# A nanobody against a Catellatospora STAS domain

The starting design is a 118-residue nanobody that sits across a helix and the neighboring strand of a STAS domain-containing protein from Catellatospora. The structures and binding outcomes described here are all computed, not measured.

Target sequence: MPASCDVSVNGDECTVKVVGEIIDGDVEVVVDELCQALDGAGCRRLVVDLGRALVLEPAALTALARIQEHALSQDITMRCVHVQPWLRRTLEAANLSTLLGR

Starting nanobody: QVQLVESGGGLVQPGGSLRLSCVASGFTISGYIMNWFRQAPGKEREFVAGVGTKGGSTYYADSVKGRFTVSRDDAKNTVYLQMNSLKPEDTGVYYCKRVDRVTKDTLWGQGTQVTVSS

Numbering runs sequentially along each chain, without an antibody scheme. All three nanobody CDRs meet the target helix from D32 to A41, with R101 and K104 of CDR3 forming salt bridges to its acidic side chains. Framework residues Y60, D62 and K65 lie along the target strand from D6 to V9. Each candidate carries one swap in the nanobody, made on the best design so far.

## Around the helix end at target G40

The first candidate is I33S, in CDR1, where the isoleucine rests on target Q36 and G40. There is reason to expect that this swap weakens binding. The variant has no dependable pose, so its contacts are unknown, but serine probably covers too little of the helix.

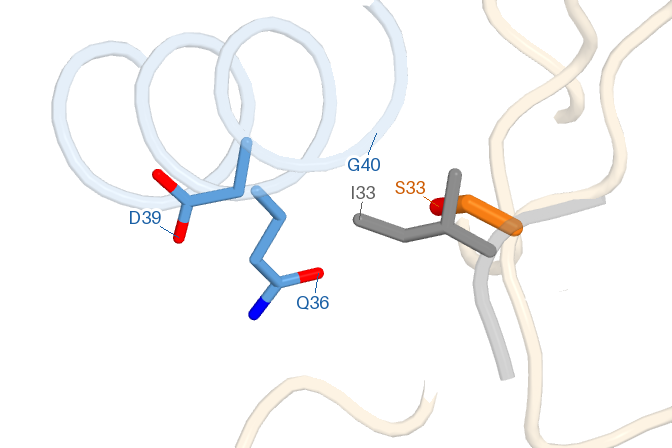
I33S beside target Q36, D39 and G40, with the old side chain in gray, the new one in orange and target residues in blue. Only one of the repeated predictions is pictured each time, with dashes for its possible hydrogen bonds; the discussion ignores those that don't recur across predictions.

N35I replaces an asparagine that hydrogen-bonds to the backbone of target G40. As a result, predicted affinity falls sharply. Again the model settles on no reliable placement. Glycine lets a partner come very close, and a branched side chain may not fit there.

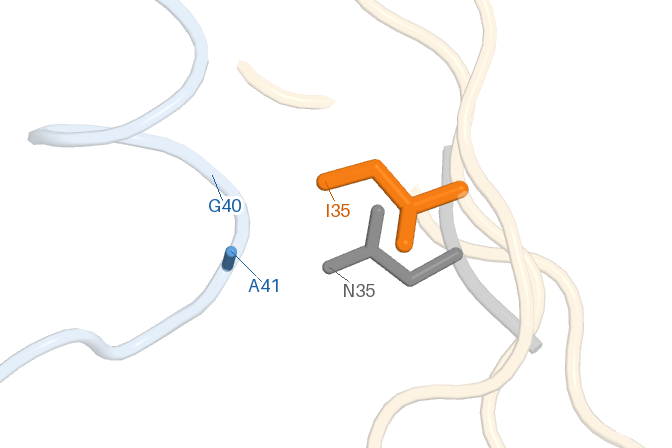
N35I near target G40 and A41.

Y59L changes a CDR2 tyrosine that lies against target V7, A37 and A41, bridging strand and helix. This variant is predicted to bind much less tightly than the starting design. Its docking is uncertain, but leucine plausibly lacks the reach and flat face to span that gap.

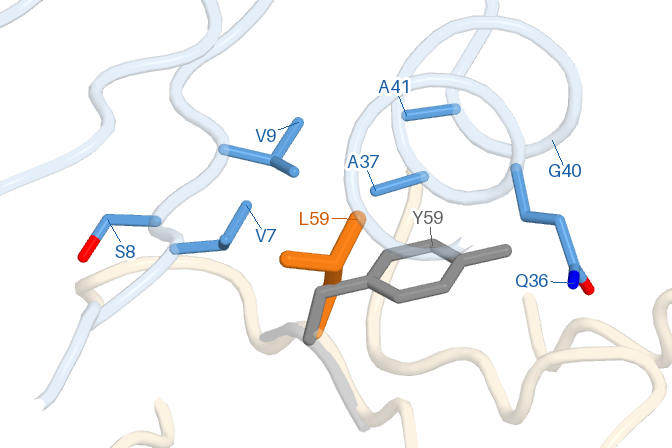
Y59L, laid onto the earlier pose, among target V7, V9, A37 and A41.

N35A returns to the asparagine bonded to the backbone of target G40. Against the starting design, it likely wins on binding by a wide margin, and it is carried forward. Alanine only grazes G40, but nanobody F37 now meets target A41, K104 leans on target D39, and Y59 bonds to the backbone of target Q36. Some strand contacts made by nanobody Y59, Y60 and D62 drop out of this model. Taken with N35I, this suggests that a small side chain lets the helix seat more closely, which is worth more than the asparagine's hydrogen bond.

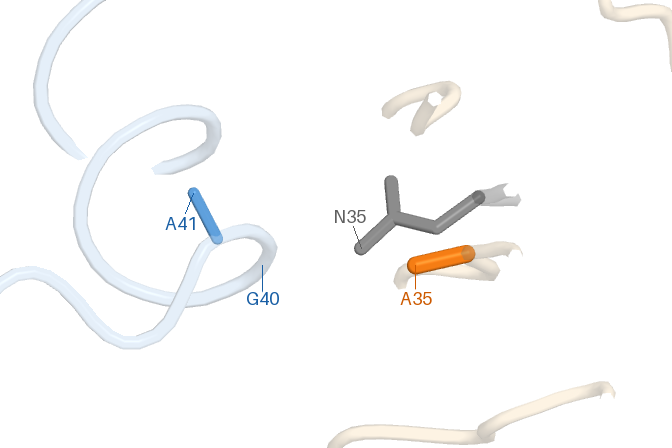
N35A near target G40 and A41.

## CDR2 over target E33

G52T adds a side chain where glycine only brushes target Q36. Prediction places it above the best design so far, so it joins N35A in the design carried forward. The threonine hydrogen-bonds to target E33 and nestles against E33 and Q36. The backbone of nanobody S57 also gains a bond to E33, while Y59 gives up its bond to Q36. Threonine seems to fill an empty space while offering the carboxylate a hydroxyl.

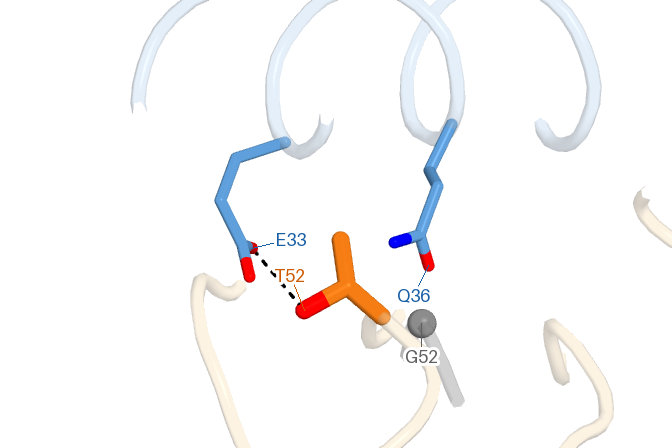
G52T with target E33 and Q36.

G55R alters a glycine with no lasting target contact. We can expect binding to be neither stronger nor weaker, and the swap is not kept. The arginine lies on target V29 and E33 without forming a salt bridge, and nanobody S57 loses its backbone bond to E33. Gain and loss may simply cancel.

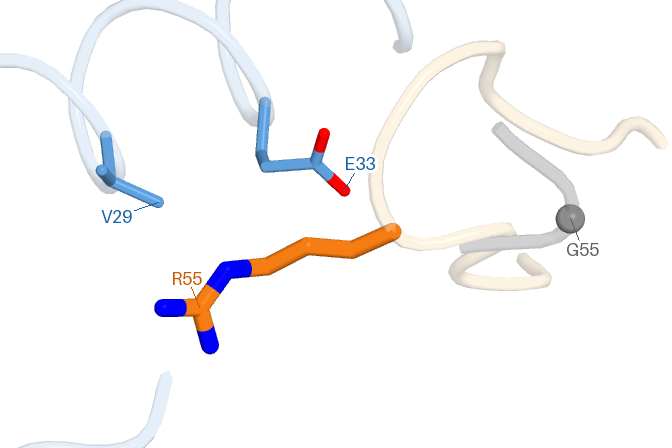
G55R near target V29 and E33, with the old binder laid onto the new pose.

## The helix backbone and target Q36

K97F removes a CDR3 lysine that hydrogen-bonds to the backbone of target G40. With this swap, computed affinity drops steeply, and no trustworthy pose emerges. Carbonyls exposed at the end of a helix suit a positive hydrogen-bond donor, and phenylalanine probably brings unwanted bulk while leaving that need unmet.

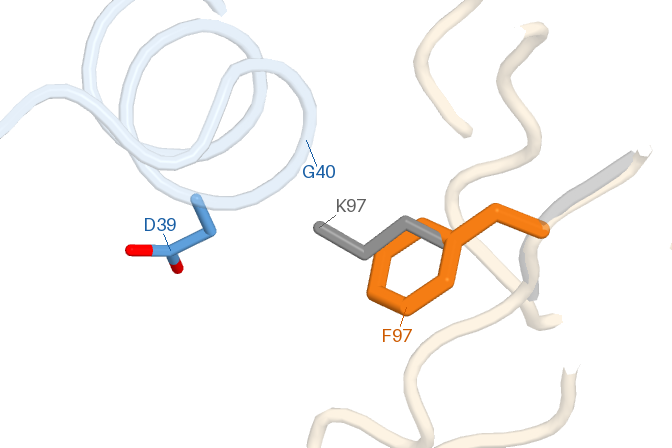
K97F, laid onto the earlier pose, beside target D39 and G40.

T53H changes a CDR2 threonine that presses against target Q36 and hydrogen-bonds to it, partly through backbone. The variant is modelled as binding less tightly than the best design so far. Histidine keeps the hydrogen bonding but loses the packing, so the snug fit of threonine appears to matter in its own right.

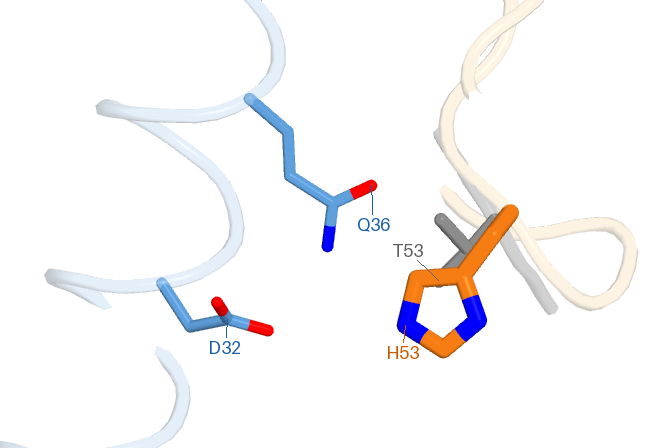
T53H with target D32 and Q36.

## The strand-helix groove and the acidic flank

Y59G strips away the ring that, in the best design so far, rests on target V7 and A37. It likely loses heavily on binding. Glycine hardly reaches V7, the nanobody shifts, and its T52 and T53 lose their hydrogen bonds to target E33 and Q36. The ring apparently positions the rest of CDR2.

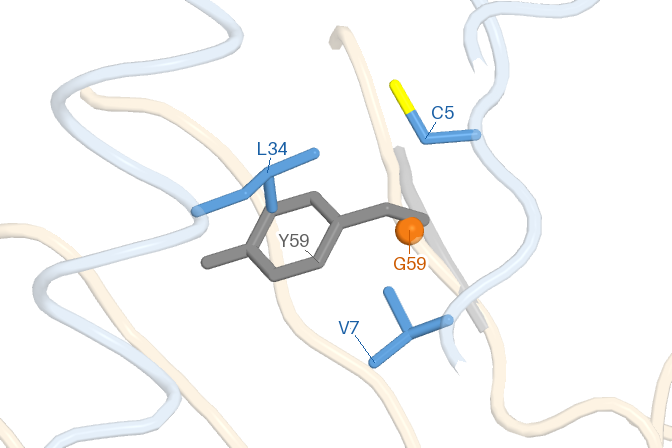
Y59G near target C5, V7 and L34, with the old binder laid onto the new pose.

K104Y replaces a lysine that forms a salt bridge with target D39 and lies against D39 and Q74. The calculation puts it far below the best design so far. Tyrosine touches target C35, D39 and H70 and hydrogen-bonds to R66, but the salt bridge is gone, as is the backbone bond from nanobody S57 to target E33. New neutral contacts seem a poor substitute for charge pairing on this acidic surface.

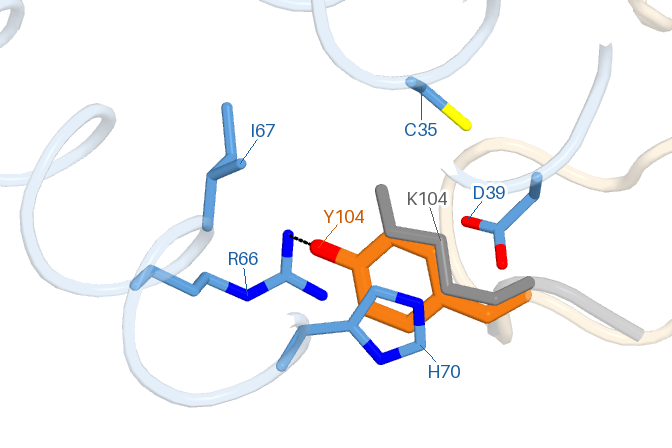
K104Y among target C35, D39, R66 and H70, with the old binder laid onto the new pose.

G56F puts a ring on a CDR2 glycine that just skims target E33. Binding is expected to stay about the same, so the glycine remains. The phenylalanine lies against E33, but a nonpolar ring probably gains little from a charged side chain.

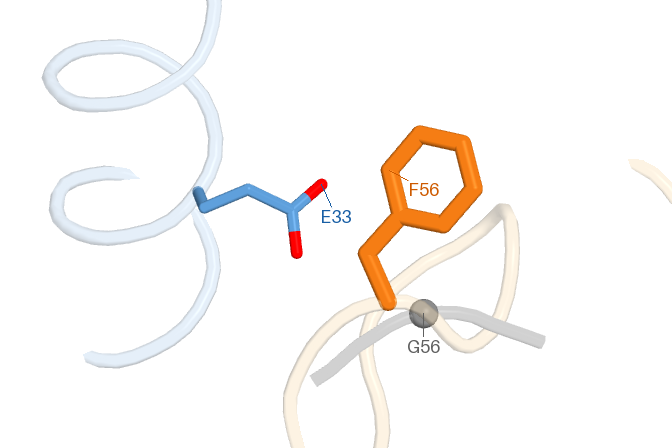
G56F beside target E33.

Y59H tries a smaller, more polar ring in place of the tyrosine on target V7 and A37. Predicted affinity decreases greatly. Histidine touches target V7 and Q36 and bonds to E33 and Q36, and nanobody I33, F37 and T52 pick up packing contacts. However, the contact with target A37 goes, along with the hydrogen bonds from nanobody T52 and T53. An aromatic ring alone is evidently not enough, and this one may draw the helix into a poorer arrangement.

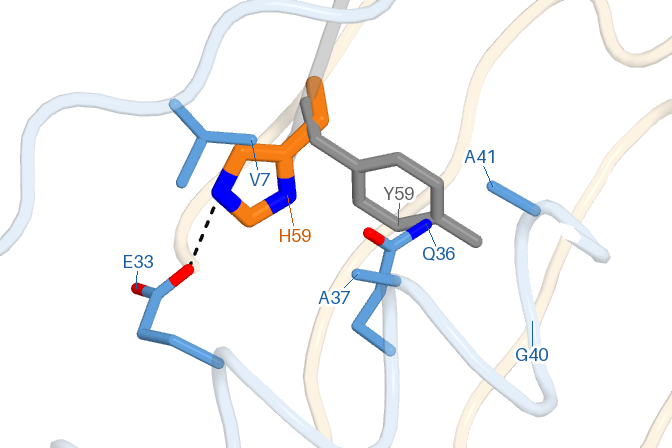
Y59H among target V7, E33, Q36 and A37.

## CDR3 over target D32 and D39

V99E changes a valine in faint contact with target D39 and G40. This candidate is predicted to bind less tightly than the best design so far. The glutamate sits against D39, negative beside negative. Nanobody K104 loses its packing on target D39 and Q74, and F37 leaves target A41, although Y59 gains contact with G40 and A41. Charge repulsion is the likely cause.

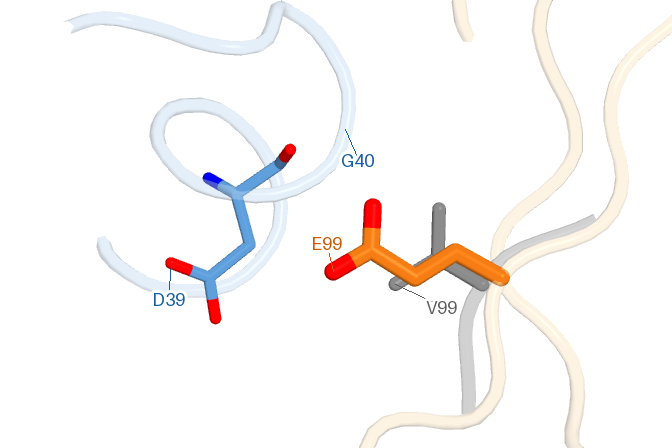
V99E next to target D39 and G40.

R101F replaces an arginine that pairs with target D32 and lies along Q36. Against the best design so far, it likely loses on binding by a long way. Phenylalanine rests on target C35 and Q36 but cannot make the salt bridge. Nanobody S57 also loses its backbone bond to target E33, and K104 slips off target Q74. As at position 104, the positive charge looks more valuable than aromatic packing.

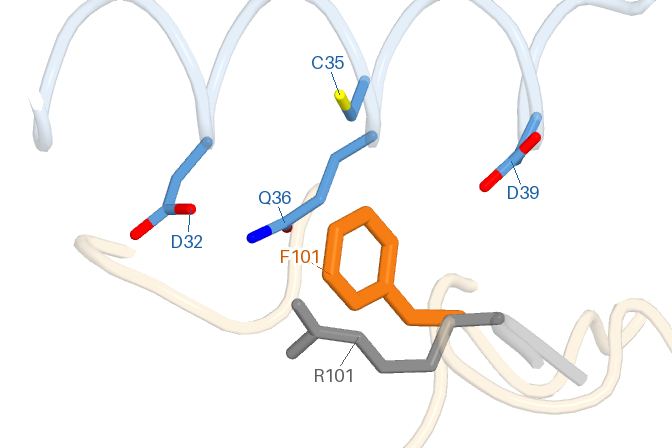
R101F among target D32, C35, Q36 and D39.

## CDR2 along the helix and groove

G56T offers a small polar side chain at the glycine that skims target E33. The prediction sets it level with the best design so far, and it is not adopted. Threonine hydrogen-bonds to E33 while nanobody S57 loses its backbone bond to the same residue, which looks like an even trade. With G56F, this suggests a tolerant position that has little to give.

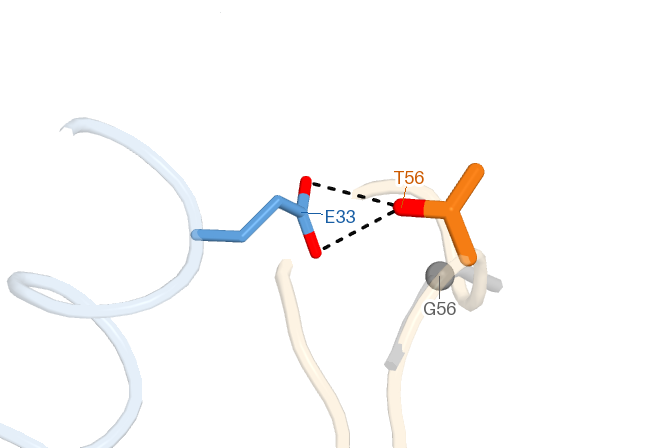
G56T beside target E33.

Y59R puts a long, charged side chain where tyrosine covers target V7 and A37. There is reason to expect much weaker binding. Arginine still touches V7 and forms a salt bridge with target E33, but the pose moves and nanobody T52 and T53 lose their hydrogen bonds. A salt bridge apparently cannot repay the loss of a ring that fits the groove.

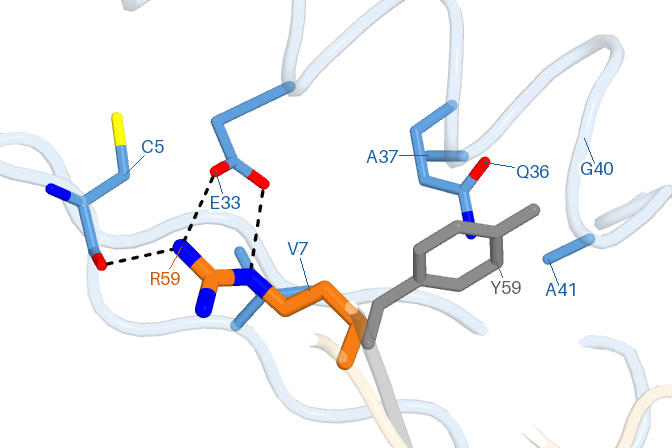
Y59R among target V7, E33, Q36 and A37.

T53R changes the threonine that fits against target Q36 and hydrogen-bonds to it. As a result, modelled affinity decreases. Arginine reaches target D32 for a salt bridge and keeps the backbone bond to Q36, but gives up the other bonding and the packing there. Like histidine, it seems too large to reproduce threonine's close fit, and D32 already has a partner in nanobody R101.

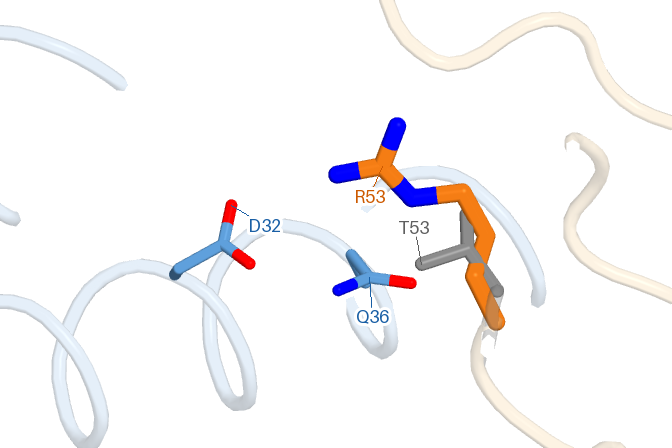
T53R with target D32 and Q36.

Y59V substitutes a short hydrophobic side chain for the tyrosine on target V7 and A37. The variant is predicted to bind far less tightly than the best design so far. Valine keeps contact with V7 but misses A37, so it probably cannot tie strand to helix.

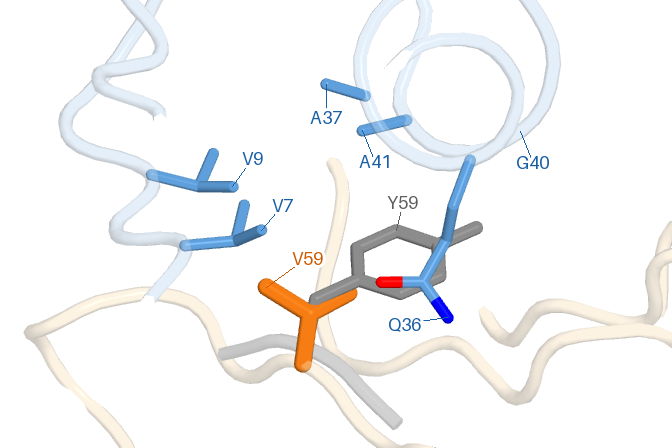
Y59V among target V7, V9, A37 and A41.

## What the target wants from a binder

The best design overall carries N35A and G52T. It is predicted to bind far better than the start, though confidence in its modelled interface is only moderate.

Final nanobody: QVQLVESGGGLVQPGGSLRLSCVASGFTISGYIMAWFRQAPGKEREFVAGVTTKGGSTYYADSVKGRFTVSRDDAKNTVYLQMNSLKPEDTGVYYCKRVDRVTKDTLWGQGTQVTVSS

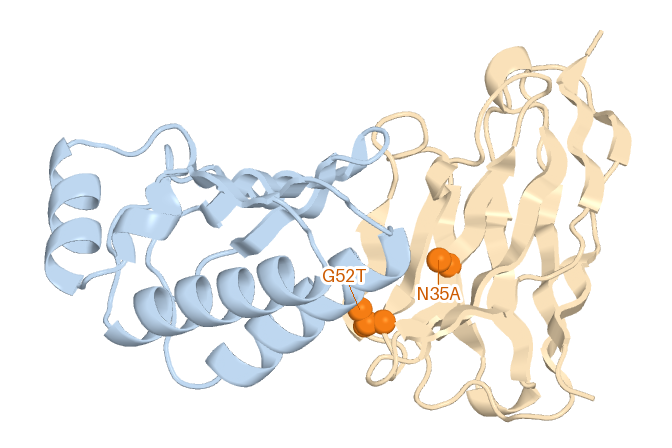
The whole final complex, with the target in pale blue, the nanobody in pale orange and the side chains changed by N35A and G52T as orange spheres.

The predictions favor a close fit along the target helix. In the nanobody, that means a small residue at 35 facing target G40, isoleucine at 33 against target Q36, and compact threonines at 52 and 53 to pack and hydrogen-bond with target E33 and Q36. Position 59 wants tyrosine across target V7 and A37, and none of the five replacements comes close. The framework contacts with the target strand persist in the final model, but no swap tests them.

In CDR3, the predictions favor positive side chains: R101 for target D32, K104 for target D39, and K97 for the backbone of target G40. They argue against trading these for aromatics, placing an acid at nanobody position 99, or putting bulky residues at 35 or 53. Nanobody positions 55 and 56 accept the swaps tried without predicted benefit. Across the interface, a new contact seems to help only when the close fit and the existing charge pairs survive it.